# A minibinder for a peptide ABC transporter ATP-binding protein

A phenylalanine stands out at this site, next to a tyrosine on a helix and amid a surface rich in lysine and arginine. It belongs to the target, a peptide ABC transporter ATP-binding protein from Bacillota. The binder is 64 residues long and meets it with two helices.

Target sequence: MIKLKNISKKFKERVVLNNLSIEISKGDMICIMGRSGAGKSTLLNILGLLDTADSGVYEYNNKEIDSGNESLKAKLRRDKIGFVVQTYALINQKKVFDNIALPLYFKRKNKREIKQLVESISRKIGIFELLNKYPYELSGGECQRVAIARALIREPDIILADEPTGALDEETEKEILTLFEKLNKQGVAILIVTHNQMIADVCKTVYLMSEGKIAQLK

Starting binder: GILEALNQAMNTLHDLAKYYKELAADNRKKGNYREAEIAEAILDQVETEWYRVYWAYIEAAKAQ

A model of the two together, with the target as the first chain:
Amino acid sequence: MIKLKNISKKFKERVVLNNLSIEISKGDMICIMGRSGAGKSTLLNILGLLDTADSGVYEYNNKEIDSGNESLKAKLRRDKIGFVVQTYALINQKKVFDNIALPLYFKRKNKREIKQLVESISRKIGIFELLNKYPYELSGGECQRVAIARALIREPDIILADEPTGALDEETEKEILTLFEKLNKQGVAILIVTHNQMIADVCKTVYLMSEGKIAQLK
Amino acid sequence: GILEALNQAMNTLHDLAKYYKELAADNRKKGNYREAEIAEAILDQVETEWYRVYWAYIEAAKAQ
């Protein structure tokens, strides 16, 4: 699915990624562990086509992605990559329904089709009864389920998650991780960057990131 | 801060997306296909801008 081959990234004089290679395949569930500042966020941004490596190769489905092709990168981000972040990224002034529906407004789907799709995913994620509420009426776990539903509504190939449970209590964290495992079993590739061992424990593959490199721990 | 400003921009672009989606649908229902196509073209531009703001939010909001 995604291959990074010998990528390096430097900010001013600081080397953040140093000849790093990683492969993400369909159905993978990967955790990247490491200290703050180890380069996890930079790696996630490059994987998500939000940033570009200084050197090395990015391949999507065995085809090299030209780093200068902004149109293709934007299309891939929009259609193939779902993002989940610690702060949820919900539009505070919109209902849950509208937060989930928005990516579909840009598709050739009528109002009835959009409603059916949003209701379907909201039942799957366990938030159907919340559709008429606003983010400020929700717990952190409920907000994260809404963010996951929005990330899934365009049927991405991969979810990239940055500390997705970092603001949640332990019991709620376990519920969100159970949801990620369920989605992964349905074929969604998932990559999570975190320092949280509980997340590492549920992933199939775990890398430790240190000094711009990764080493596989399991 | 920057996250609040980006959130407000996403909210405004959401309103525009809904407006032009509904305007296009209403014009197609009335047989005004030329007007519907114009609204749909504007909606495509709104999509581009909304995603630019959204990805900027994602980048700004990643772990501290």

Every structure here, and every rise, fall or lack of change in binding, is estimated by computation rather than measured. All edits are in the binder, and each mutant is built on and compared with the running best, initially the starting design.

## Around the target's Phe106

What does His14Trp + Ala17Tyr do in helix 1? Computed binding stays about level, so neither edit is kept. Trp14 reaches the target's Phe106 but gives up histidine's packing against target Ile91 and Asp98, along with a hydrogen bond to the Asp98 backbone. Tyr17 adds a hydrogen bond to the backbone of target Tyr105. Gains and losses may cancel.

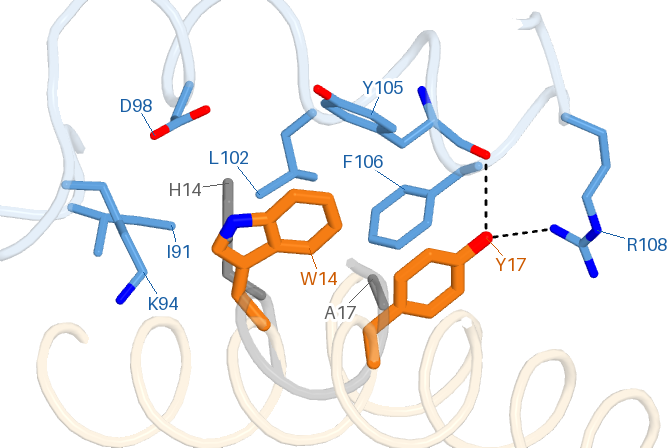
His14Trp + Ala17Tyr near target Leu102, Tyr105 and Phe106, with old side chains gray, new ones orange and target residues blue. In every panel, a dashed line is a polar contact in that particular model; the description keeps to bonds found in a majority of the models.

How does Val46Asp fare in helix 2? The predicted effect is negative, and valine stays. Both side chains only graze the target's Phe106, so the contacts offer no clear explanation. A charge may be costly at the edge of a nonpolar patch.

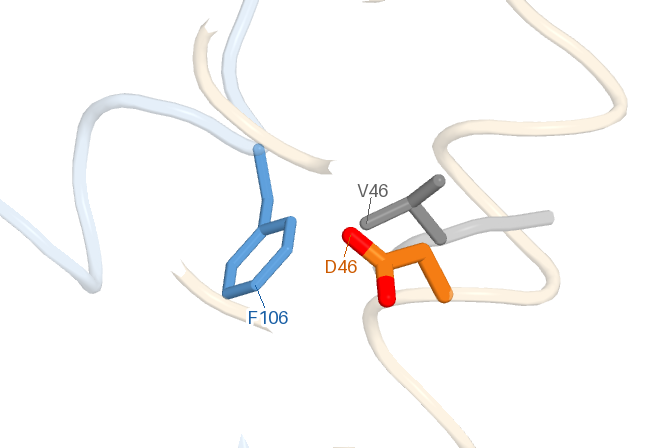
Val46Asp beside target Phe106.

What happens with Glu47Thr, one position along? The modelled interaction gets weaker, and the edit is dropped. Glutamate forms salt bridges with target Arg78 and Arg154, whereas threonine keeps only the contact with target Phe106. Losing those charge pairs is the likely cost.

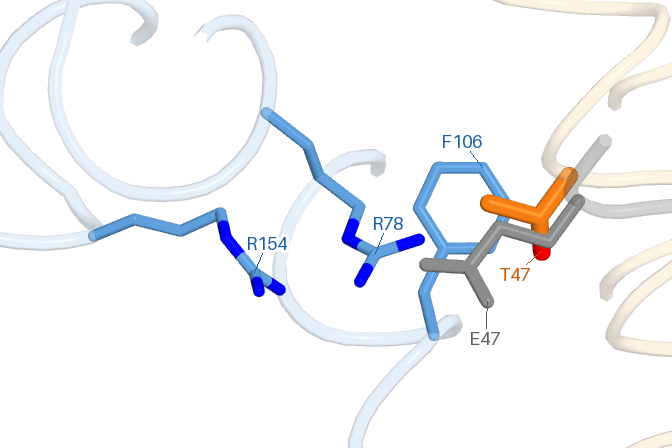
Glu47Thr with target Arg78, Phe106 and Arg154.

What is the effect of Ala17Ile? Computed binding goes down sharply, so alanine remains. Isoleucine still touches the target's Phe106, but binder Leu43 loses that ring and binder His14 loses its hydrogen bond. Since tyrosine is tolerated here alongside Trp14, branching close to the backbone may matter more than size alone.

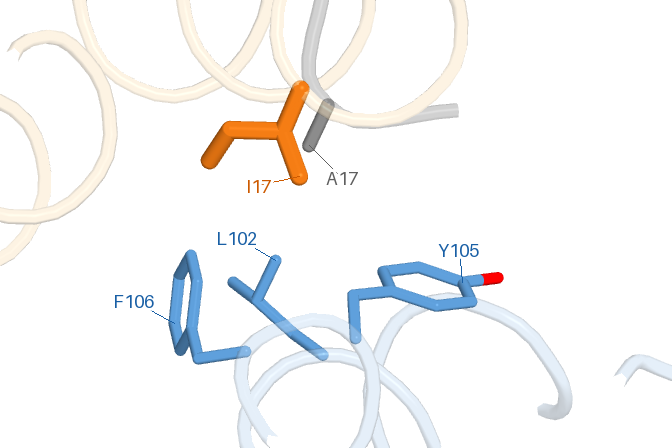
Ala17Ile with target Leu102, Tyr105 and Phe106.

## The target's Tyr105 and the polar flanks

What comes of Lys18Tyr in helix 1? This mutant is more likely to bind, by the model, and becomes the running best. Lysine only brushes target Asp98 and Tyr105, while tyrosine rests against Tyr105. That aromatic contact seems to outweigh the loss of binder Lys21's hydrogen bonds to the backbone of target Lys107 and Lys109.

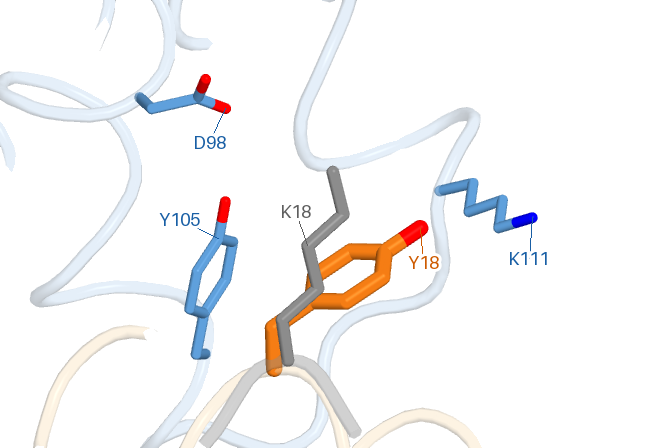
Lys18Tyr with target Asp98, Tyr105 and Lys111.

How does helix 2 take Glu47Lys + Ile58Arg? The predicted effect is strongly negative, and both edits are discarded. Beforehand, Glu47 pairs with target Arg78 and Arg154, and Ile58 lies against target Phe83 and Val85. The mutant cannot be placed reliably, so its contacts are unknown. Positive charge plausibly suits neither spot, but the blame cannot be divided here.

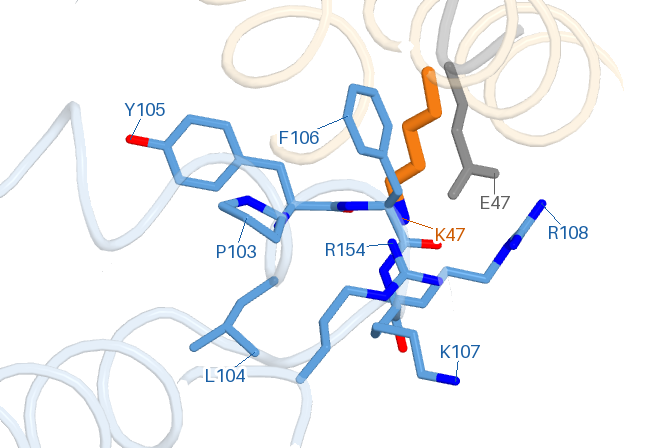
Glu47Lys, overlaid on the earlier design's pose, with target Phe106, Arg108 and Arg154.

What about Asn11Trp + Ala17Phe in helix 1? The modelled interaction gets much weaker, leaving the running best unchanged. Asn11 hydrogen-bonds to target Gln93 and Lys94, and Ala17 sits against target Phe106. With the two rings in their place, no dependable arrangement emerges. Lost hydrogen bonds, crowding or both could be responsible.

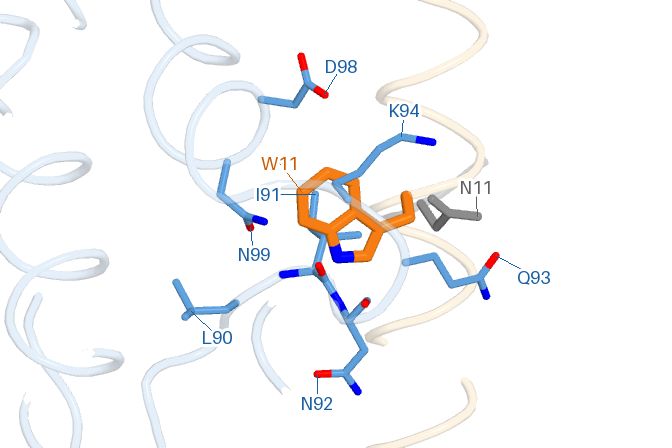
Asn11Trp, overlaid on the earlier design's pose, with target Ile91, Gln93 and Lys94.

What does Glu22Gln do further along helix 1? Computed binding goes down, so glutamate is retained. It makes a salt bridge with the target's Lys111, whereas glutamine, similar in size but neutral, finds no lasting partner. The charge appears useful in this design.

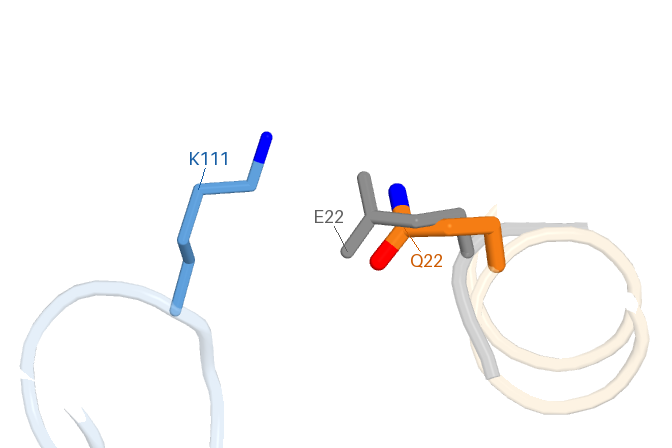
Glu22Gln beside target Lys111.

## The nonpolar core and the loop around target Ile91

How does Leu43Gly turn out in helix 2? By the model, the mutant is far less likely to bind, and it is set aside. Leucine leans on the target's Phe106, while glycine makes no stable contact. Glycine may also loosen the helix.

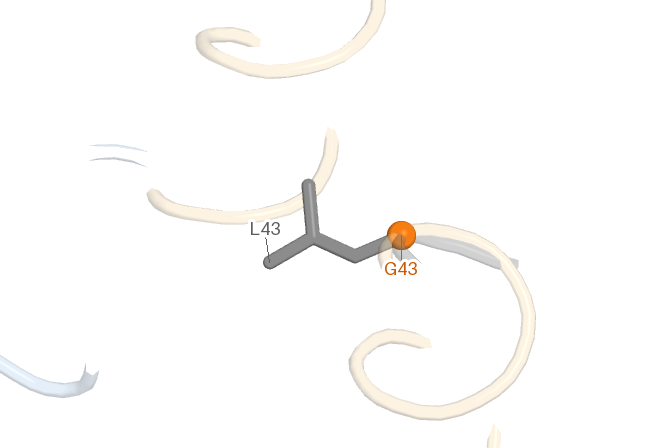
Leu43Gly, with the old binder overlaid on the new pose and no target residue close enough to draw.

What follows from Asn7Phe + Ala61Val, one edit on each helix? Computed binding falls steeply, and neither is carried forward. Asn7 hydrogen-bonds to the backbone of target Leu90 and Asn92, which a phenylalanine side chain cannot do. Ala61 touches target Thr87, where valine might be cramped. Both explanations are tentative, because the mutant's placement is uncertain.

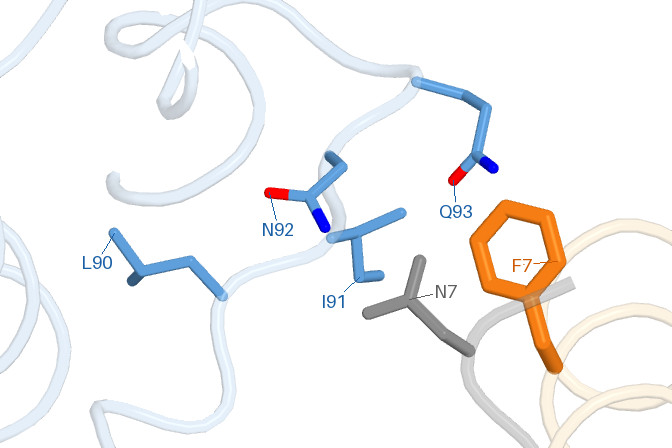
Asn7Phe with target Leu90, Ile91, Asn92 and Gln93.

Where does Met10Val in helix 1 leave the design? Its modelled interaction is far weaker, so methionine stays. Both residues touch target Ile91, but binder Trp50 loses its contact there and binder Asn11 loses its hydrogen bond to target Gln93. The short, branched valine may shift the surrounding packing, and new contacts with target Arg108 and Arg150 apparently do not compensate.

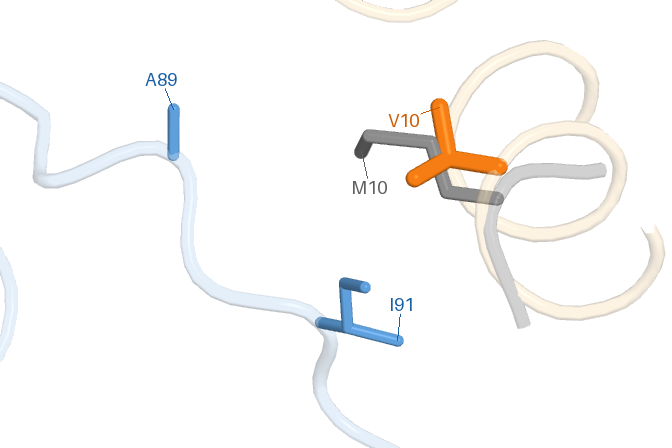
Met10Val with target Ala89 and Ile91.

What does His14Phe do a turn further on? The predicted effect is positive, making this the running best. Phenylalanine keeps histidine's packing against target Ile91, Lys94, Asp98, Leu102 and Tyr105, without the backbone hydrogen bond. This pocket seems to prefer a nonpolar ring of moderate size, as the larger tryptophan in the earlier pair misses part of it.

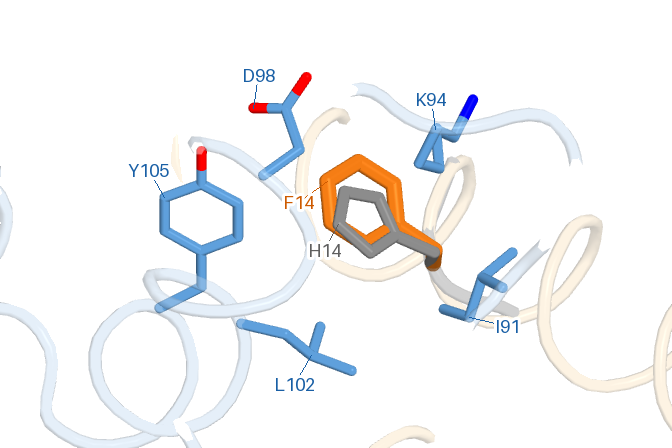
His14Phe among target Ile91, Lys94, Asp98, Leu102 and Tyr105.

## From the target's Asn110 loop across to Arg78

How does Ala25Leu fare, late in helix 1? Computed binding goes up, and the edit joins the running best. Alanine has no consistent partner, but leucine reaches target Asn110, and binder Lys21 now lies against target Arg108. The added packing probably offsets the loss of binder Glu22's salt bridge to target Lys111.

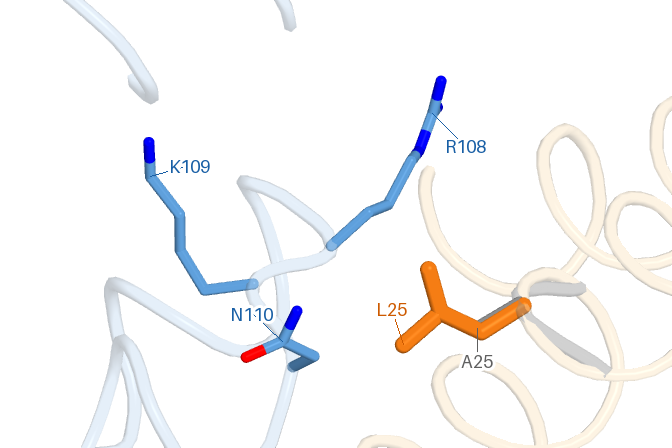
Ala25Leu with target Arg108, Lys109 and Asn110, the old binder overlaid on the new pose.

What happens with Leu43Phe? The predicted effect is large and negative, so leucine is kept. The ring still meets target Phe106, but binder Leu25 parts from target Asn110, and binder Glu40 no longer packs against target Arg108. Taken with the glycine mutant, this suggests that the position needs a filler of about leucine's size and shape.

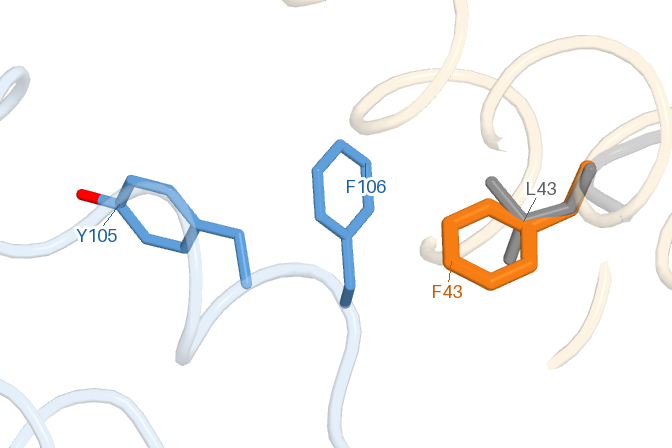
Leu43Phe with target Tyr105 and Phe106, the old binder overlaid on the new pose.

What does Glu47Lys do alone? The mutant is less likely to bind, by the model, and is not adopted. Lysine preserves the contact with target Phe106 but puts a positive charge beside target Arg78, where glutamate makes a salt bridge. As with threonine, the missing negative charge is the probable cause.

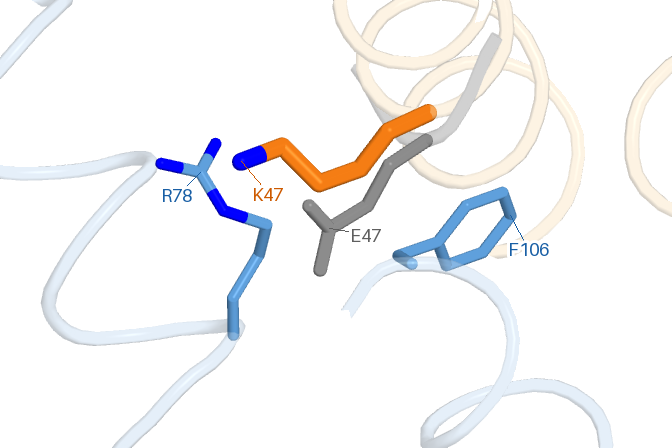
Glu47Lys with target Arg78 and Phe106, the old binder overlaid on the new pose.

What comes of Trp50Phe + Tyr51Glu in helix 2? The modelled interaction gets stronger, and both edits are kept. Phe50 holds tryptophan's contacts with target Ile91 and Leu102, though not Phe106. Tyr51 has no steady partner in the running best, whereas Glu51 forms salt bridges with target Arg77 and Arg78. Charge pairing is an appealing explanation, but neither edit is tested alone.

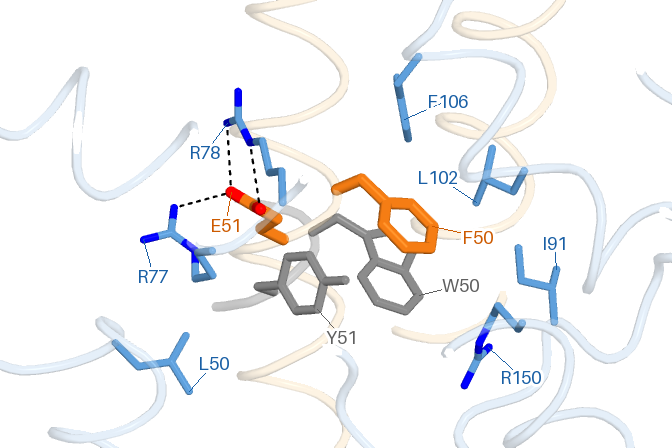
Trp50Phe + Tyr51Glu with target Arg77, Arg78, Ile91, Leu102 and Phe106.

## The whole interface

The best design overall carries His14Phe + Lys18Tyr + Ala25Leu + Trp50Phe + Tyr51Glu. Its computed binding is far above that of the start, and its interface is predicted with confidence.

Final binder: GILEALNQAMNTLFDLAYYYKELALDNRKKGNYREAEIAEAILDQVETEFERVYWAYIEAAKAQ

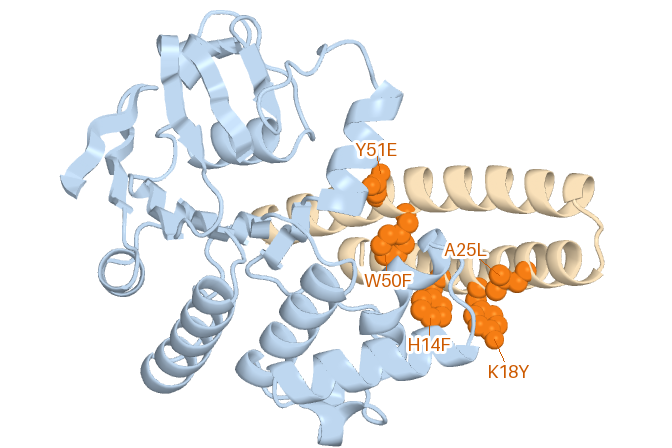
The final complex, with the target pale blue, the binder pale orange and side chains that differ from the start as orange spheres.

The predictions favor a closely fitted nonpolar core over the target's Ile91, Leu102, Tyr105 and Phe106. On the binder, that means methionine at 10, phenylalanine at 14, alanine at 17, tyrosine at 18, leucine at 43, valine at 46 and an aromatic ring at 50. Leucine at 25 extends the packing to the target's Asn110 loop.

Around that core, they favor acidic side chains facing the target's arginines: glutamate at binder position 47 and, in company with Phe50, at 51. The binder's hydrogen-bonding Asn7 and Asn11 and its nonpolar Ile58 also look worth preserving, though the evidence comes only from paired edits.

The predictions disfavor removing or reversing the charge at binder position 47, adding an acid at 46, placing side chains that branch near the backbone at 10 or 17, and giving position 43 either no side chain or a bulky ring.